The target was a DUF2846 domain-containing protein from Sphingomonadaceae.

Target sequence: MIRSVAAAALLIAVPVSAQDAVPTEAEGKIVIYRGGSVWGAGVACPVRYEGKEVVELGRGKFAEWSVAPGRYILTNKTASVEVNVAAGETRYVRCQIKTGFMSGRADLQIVDRASFEDVQGDLERKDIAAR

Starting antibody Fv, numbered sequentially along each chain: VH: QVQLQQSGADLVRPGASVKLSCTASGFTFTSRHIHWVKQRPEQGLEWIGRIDLVDGSTKYAPKFQDKATLTADTSSNTAYLQLSSLTSEDTAVYYCGRRPRKGSWGQGTTLTVSS VL: DIVMTQSQKLMSTSVGDRVSITCKASQIVYSELAWYQQKPGQSPKPLIYLASRRVTGVPDRFTGSGSGTDFTLTINNVQSDDLADYFCLQHINNRLTFGAGTKLELK

In silico complex, binder last:
Amino acid sequence: MIRSVAAAALLIAVPVSAQDAVPTEAEGKIVIYRGGSVWGAGVACPVRYEGKEVVELGRGKFAEWSVAPGRYILTNKTASVEVNVAAGETRYVRCQIKTGFMSGRADLQIVDRASFEDVQGDLERKDIAAR
Amino acid sequence: QVQLQQSGADLVRPGASVKLSCTASGFTFTSRHIHWVKQRPEQGLEWIGRIDLVDGSTKYAPKFQDKATLTADTSSNTAYLQLSSLTSEDTAVYYCGRRPRKGSWGQGTTLTVSS
Amino acid sequence: DIVMTQSQKLMSTSVGDRVSITCKASQIVYSELAWYQQKPGQSPKPLIYLASRRVTGVPDRFTGSGSGTDFTLTINNVQSDDLADYFCLQHINNRLTFGAGTKLELK
Repeated sequence: MIRSVAAAALLIAVPVSAQDAVPTEAEGKIVIYRGGSVWGAGVACPVRYEGKEVVELGRGKFAEWSVAPGRYILTNKTASVEVNVAAGETRYVRCQIKTGFMSGRADLQIVDRASFEDVQGDLERKDIAAR
Repeated sequence: QVQLQQSGADLVRPGASVKLSCTASGFTFTSRHIHWVKQRPEQGLEWIGRIDLVDGSTKYAPKFQDKATLTADTSSNTAYLQLSSLTSEDTAVYYCGRRPRKGSWGQGTTLTVSS
Repeated sequence: DIVMTQSQKLMSTSVGDRVSITCKASQIVYSELAWYQQKPGQSPKPLIYLASRRVTGVPDRFTGSGSGTDFTLTINNVQSDDLADYFCLQHINNRLTFGAGTKLELK
């Protein structure tokens, strides 16, 4: 009886299955993008989670990040945004270069699906690893 | 809503060059890419390239790299397709268009290359 | 570089039927896939973008599905006005390639 015996062994003996494991819930997704405006073209948009860079977006790029359901605080040097992702949900984050009283800075904003889809066909995909 | 108006039909001789135009009206700041597509009855649709009307940057399909030149006049929101060293293989309908979400293509320009 | 294959060149149907037109990519195109309709003498008209999103004004009897490499356009309750050529299109990195098309005609 693999389930009965495996229950005792699974508490200890299934680390390999856990390494390949899909989350206990369906994955969500965070789409991060930066529009095609030439304004601020020399300014990078790095996006970090828990101190680790997820992606760096130049002008006209987007990335799709597969994630477990949960709360994600995405940061760069000057901005922070909290993104809550449900199972099977896709959330959208826009990086926008802000200018004016300071040299350009990358801002992060939660936006709706329509905002991304309005520009998606003009953007180039950049790969990132699934979380 | 963006409307794309293409130049009229053209009849040209082999070896010549031609410049087709595509004028956009109703653009928003969110999308300025114009794609060019060739259609022949037996060949289907072929992508030639695209130009960004804001900064003039281009991408070309490898097949058209030495045949086509895309340019733009940002003051008139007009994209141009120049085709060089014309042969009978260049006889086709040429469309300009935007990506699917942004509406329809232009009406097409019929180019006939004939001696 | 990415080849889009529509294995059905011609499909015969009747008004009121459900028809499925398929498209297969030679490489993963995620959901960057659109469907177009073209009638004789007319420009191609977009129906579906991002694999499953209906363009404004397109009847809801047109639905798109699939992701990655295998995509389907489904037409429910076919009308005589739906008789046309149907093309898929991928647009990874602003580069387009098209399927050869599927002609839908009445029996």

All structures and effects were computed, not measured, with each outcome drawn from a comparison of predicted interfaces.

In the first trial, VH p.Asp55Trp + VL p.Arg53Gln, the predicted interaction with the target was greatly weakened. VH Asp55 in CDR-H2 had formed a salt bridge with target Arg59, and VL Arg53 in CDR-L2 another with target Glu117. The variant could not be placed reliably. Losing these charges was a plausible cause, but neither substitution could be singled out.

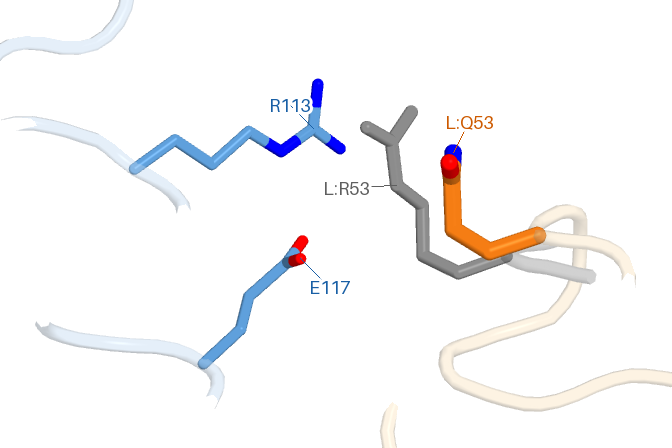
VL p.Arg53Gln near target Arg113 and Glu117, with the old side chain gray, the new one orange and target residues blue. Throughout, dashed lines are the polar contacts of just the one model drawn; the text goes by what most predictions agree on, which may be fewer bonds.

Introduced into the baseline, still the starting design, VL p.Asn94Arg produced a large loss in predicted binding. This CDR-L3 asparagine had hydrogen-bonded to the backbone of target Gly121. The arginine variant had no dependable pose, though a long, charged side chain may have fitted poorly so close to the target's main chain.

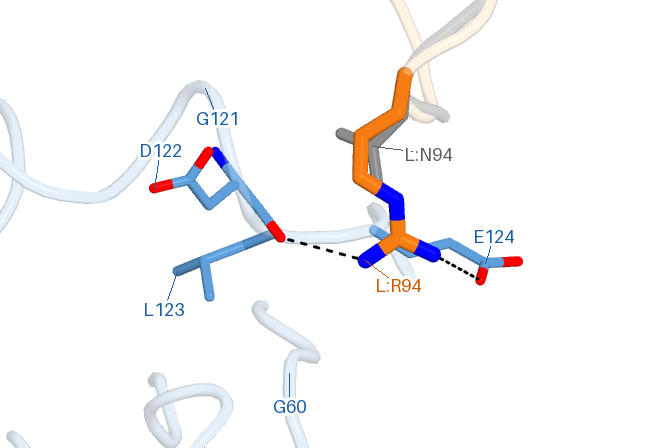
VL p.Asn94Arg near target Gly121, Asp122, Leu123 and Glu124.

Following VL p.Tyr30Phe + VL p.Tyr49Lys, predicted binding was reduced. VL Tyr30 in CDR-L1 had rested against target Arg125, while framework VL Tyr49 had hydrogen-bonded to target Glu117. Lysine could in principle have paired with that glutamate, but the model settled on no clear arrangement, leaving the loss unexplained.

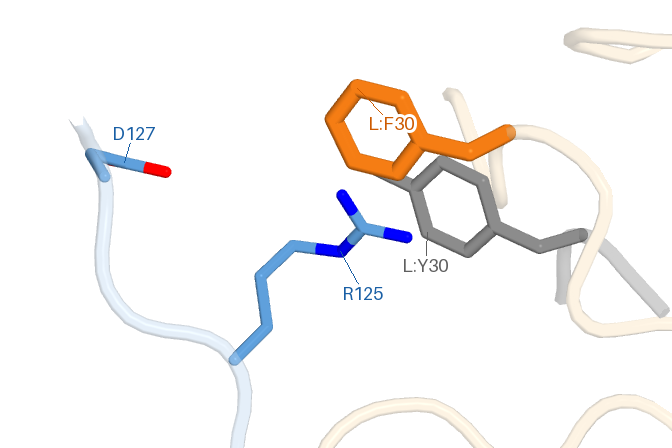
VL p.Tyr30Phe near target Arg125 and Asp127.

The VL p.Arg53Ser mutant looked like a step backward in the model. The arginine had lain against target Arg113, despite their like charges, while pairing with target Glu117. The variant's pose was uncertain, but the result suggested that this packing and salt bridge outweighed any repulsion.

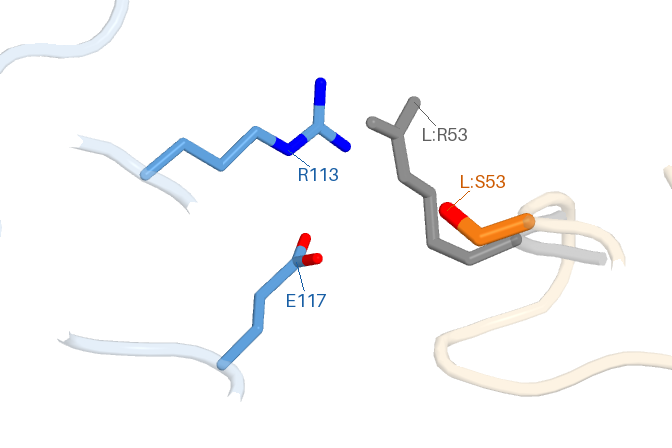
VL p.Arg53Ser, laid onto the earlier design's pose, near target Arg113 and Glu117.

The predicted interaction between the target and the VH p.Arg99Ser variant benefited. In CDR-H3, the arginine had lain across target Val119, Gly121 and Asp122, forming a salt bridge with Asp122 and a hydrogen bond to the backbone of target Asp118. Serine merely packed against Gly121. The lost contacts did not explain a gain, although a smaller residue may have let this target helix sit more comfortably. The variant became the baseline.

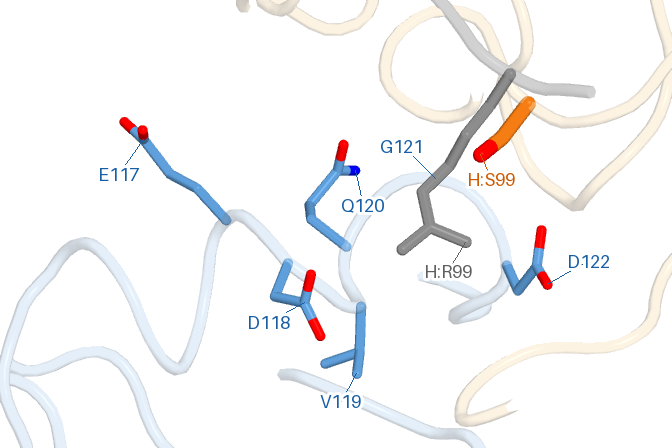
VH p.Arg99Ser beside the target stretch from Glu117 to Asp122.

In the VH p.Arg32Tyr + VL p.Tyr49Phe variant, the modelled interaction was strengthened. VH Arg32 in CDR-H1 had reached target Asp122 only through a main-chain hydrogen bond. Tyrosine kept that bond, added one to the Asp122 backbone, and packed against Asp122 and target Gly36. VL Phe49 leaned on target Glu117, as its predecessor did in this baseline. Elsewhere, VH Arg101 gained a salt bridge with target Asp118, VH Val54 met target Arg59, and VL Glu32 lost its bond to target Gln120. The trial could not divide the credit, and both substitutions were carried forward.

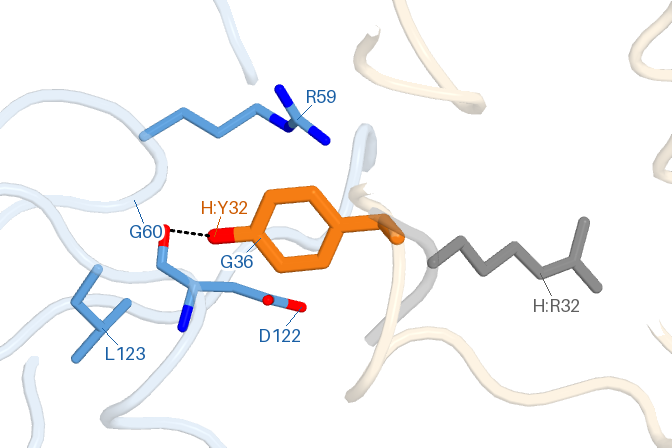
VH p.Arg32Tyr near target Gly36, Asp122 and Leu123.

Added to this baseline, VH p.Thr30Arg + VL p.Asn94Arg produced a large loss in expected binding. VH Thr30 in CDR-H1 had hydrogen-bonded to target Asp118 and packed against it and Val119, and VL Asn94 had bonded to the backbone of target Leu123. The arginines formed salt bridges with target Asp118 and Glu124, respectively. However, VH Lys59 lost its own pairing with Glu124, and VH Tyr32 its hydrogen bonds to target Asp122. The new charge pairs apparently came at the expense of a closer fit.

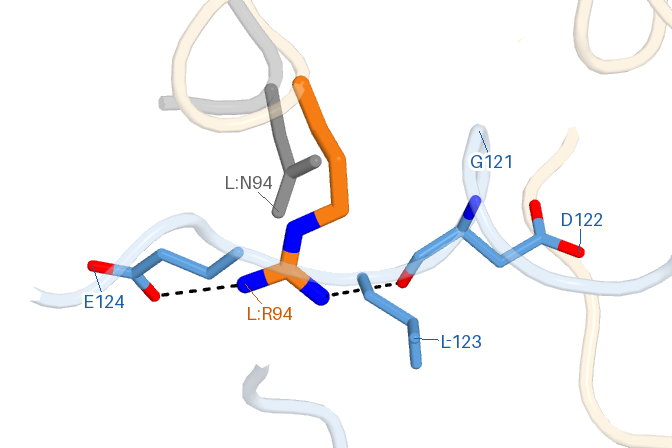
VL p.Asn94Arg near target Asp122, Leu123 and Glu124.

Following VH p.Asp52Tyr + VL p.Arg53Tyr, computed binding was sharply reduced. VH Asp52 in CDR-H2 had paired with target Arg59, whereas tyrosine only grazed that residue and target Gly36 and Gly60. VL Tyr53 still lay against target Arg113 but gave up the salt bridge to Glu117. VH Tyr32 also lost its Gly36 packing and Asp122 hydrogen bonds. Together, the two rings seemed poor replacements for complementary charges.

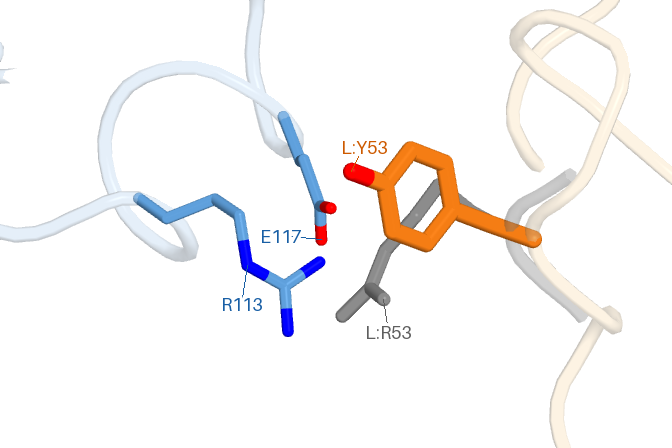
VL p.Arg53Tyr near target Arg113 and Glu117.

The VL p.Ser31Asn mutant looked like a wash in the prediction. This CDR-L1 serine had made no consistent contact, and asparagine only brushed target Arg125, as might be expected at the rim of an interface. The baseline kept serine.

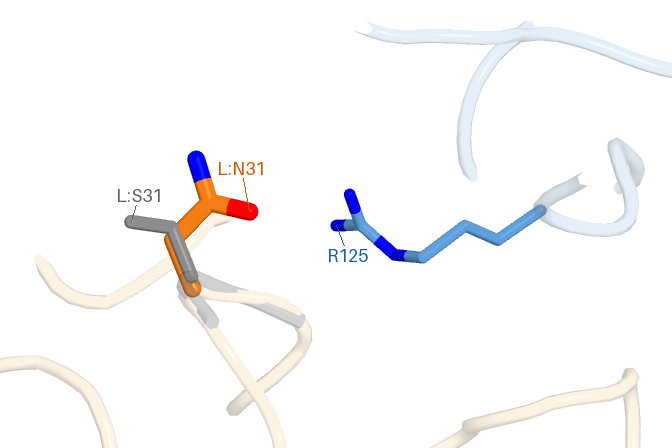
VL p.Ser31Asn near target Arg125.

The modelled interaction between the target and the VL p.Glu32Ile + VL p.Asn94Leu variant suffered greatly. VL Glu32 in CDR-L1 had packed against target Phe62 and paired with target Arg125, while isoleucine instead met target Gln120 and Gly121. VL Leu94 touched target Asp122 and Leu123, but its side chain could not reproduce asparagine's hydrogen bond. The binder shifted, gaining salt bridges elsewhere while VH Tyr32 lost its Gly36 packing and Asp122 bonds. Hydrophobic contact apparently could not replace these polar anchors.

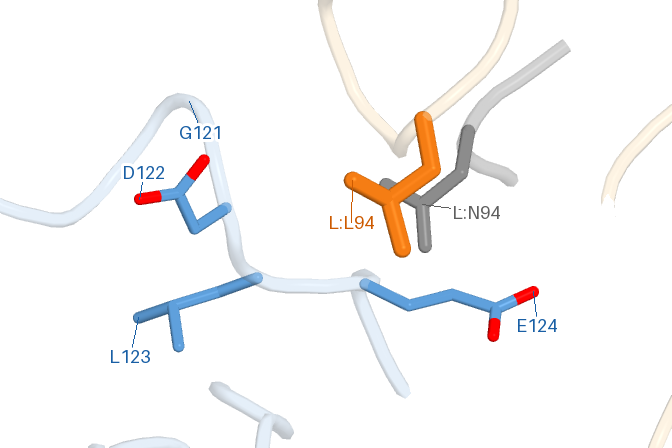
VL p.Asn94Leu near target Gly121, Asp122 and Leu123.

In the VL p.Glu32Phe variant, the predicted interaction was greatly weakened. Phenylalanine preserved the packing against target Phe62 but removed the salt bridge to target Arg125. As a lone substitution, it pointed to the acidic group as important here, although the ring's bulk may also have mattered.

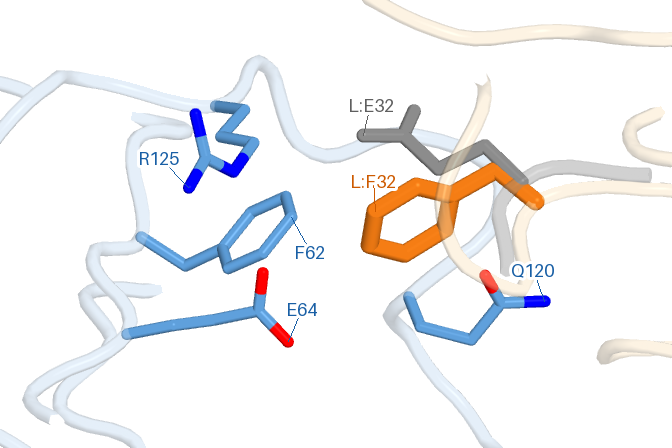
VL p.Glu32Phe near target Phe62, Gln120 and Arg125.

Introduced into the baseline, VH p.Asp55Gly + VL p.Glu32Asp produced a loss in predicted binding. VH Gly55 gave up the salt bridge to target Arg59 and made only faint contact with target Val38. The shorter VL Asp32 still paired with target Arg125 and bonded to Gln120, but no longer reached Phe62. VH Tyr32 also lost much of its contact with the target. Either substitution could have been responsible.

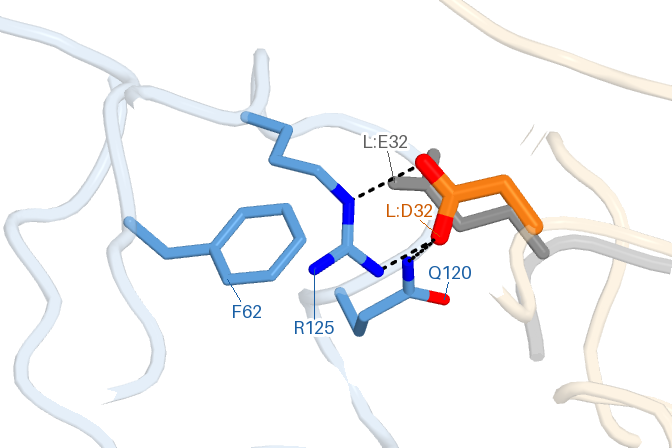
VL p.Glu32Asp near target Phe62, Gln120 and Arg125.

Following VH p.Phe29Ser + VH p.His33Ile, predicted binding was enhanced. Both lay in CDR-H1, where neither residue at position 29 contacted the target consistently. VH Ile33 packed against target Asp122, as histidine had, and added a hydrogen bond from its own main chain. VH Arg50 gained a salt bridge with target Glu124, while VL Asn94 packed against Glu124 and bonded to the Asp122 backbone. The loop may have settled better, through either substitution or both, and the pair joined the baseline.

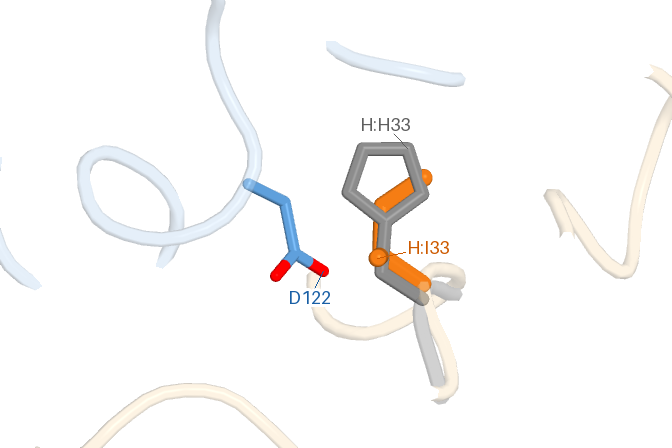
VH p.His33Ile beside target Asp122.

The VH p.Tyr32Gly mutant looked like a step backward by computation. Glycine retained none of tyrosine's packing or hydrogen bonds at target Gly36 and Asp122, and VH Thr30 lost its hold on target Asp118 and Val119. The ring therefore seemed both to contact the target and to steady its own loop.

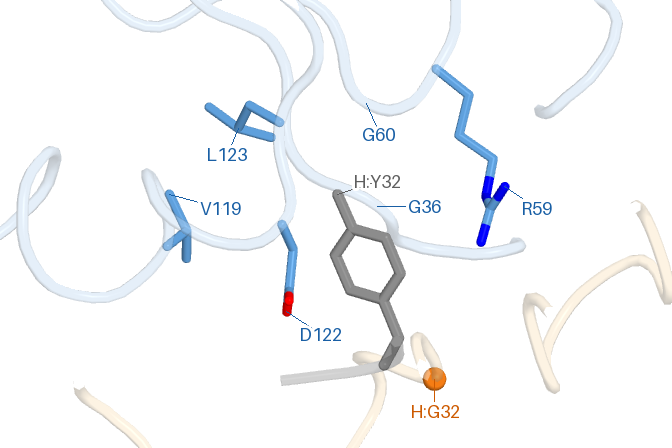
VH p.Tyr32Gly near target Gly36, Val119 and Asp122.

The predicted interaction between the target and the VH p.Ile33Tyr variant suffered badly. Tyrosine still packed against target Asp122, but the main-chain bonds to it from VH positions 32 and 33 disappeared, as did the contact of VH Thr30 with target Asp118. The larger ring probably kept CDR-H1 from approaching closely, and isoleucine was retained.

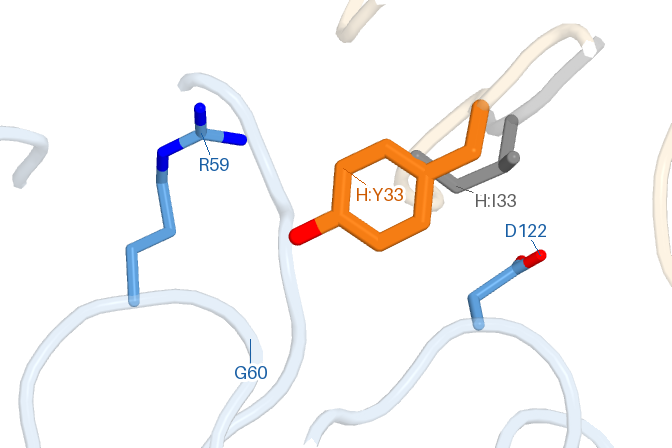
VH p.Ile33Tyr near target Arg59, Gly60 and Asp122.

The best design overall carried VH p.Phe29Ser + VH p.Arg32Tyr + VH p.His33Ile + VH p.Arg99Ser + VL p.Tyr49Phe. It was predicted to bind far better than the starting design, with a confidently modelled interface.

Final sequence: VH: QVQLQQSGADLVRPGASVKLSCTASGFTSTSYIIHWVKQRPEQGLEWIGRIDLVDGSTKYAPKFQDKATLTADTSSNTAYLQLSSLTSEDTAVYYCGRSPRKGSWGQGTTLTVSS VL: DIVMTQSQKLMSTSVGDRVSITCKASQIVYSELAWYQQKPGQSPKPLIFLASRRVTGVPDRFTGSGSGTDFTLTINNVQSDDLADYFCLQHINNRLTFGAGTKLELK

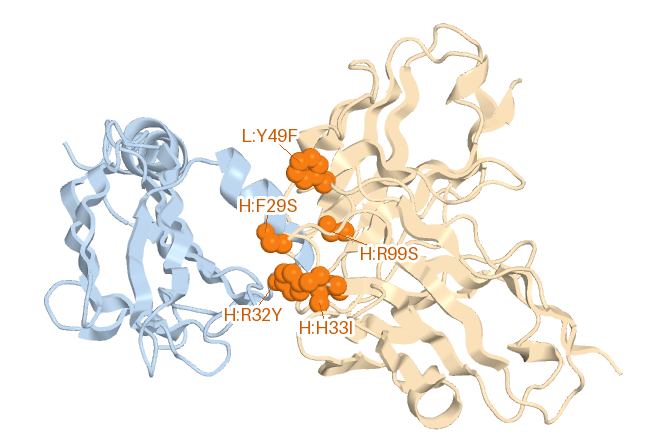
The final complex, with the target pale blue, the binder pale orange and side chains that differ from the start shown as orange spheres.

The predictions favored a close fit around the target's Glu117 to Asp122 helix and the loop after it. Target Asp122 was best met by the CDR-H1 main chain, with tyrosine at VH 32 and the more compact isoleucine at VH 33. Short polar side chains suited VH 30, VH 99 and VL 94, while VL Phe49 and Leu50 packed against the helix.

Around this center, the predictions favored complementary charges: VL Glu32 facing target Arg125, VL Arg53 facing target Glu117, and VH Asp52 and Asp55 facing target Arg59, although those aspartates were only tested in paired substitutions. VH Arg50 and Lys59 met target Glu124, and VH Lys102 met target Asp118. The models argued against removing the outer charges, stripping the ring from VH 32, or placing bulky residues at VH 33, VH 99 or VL 94. A new salt bridge was no guarantee of a predicted gain, particularly when CDR-H1 lost its hydrogen bonds to target Asp122.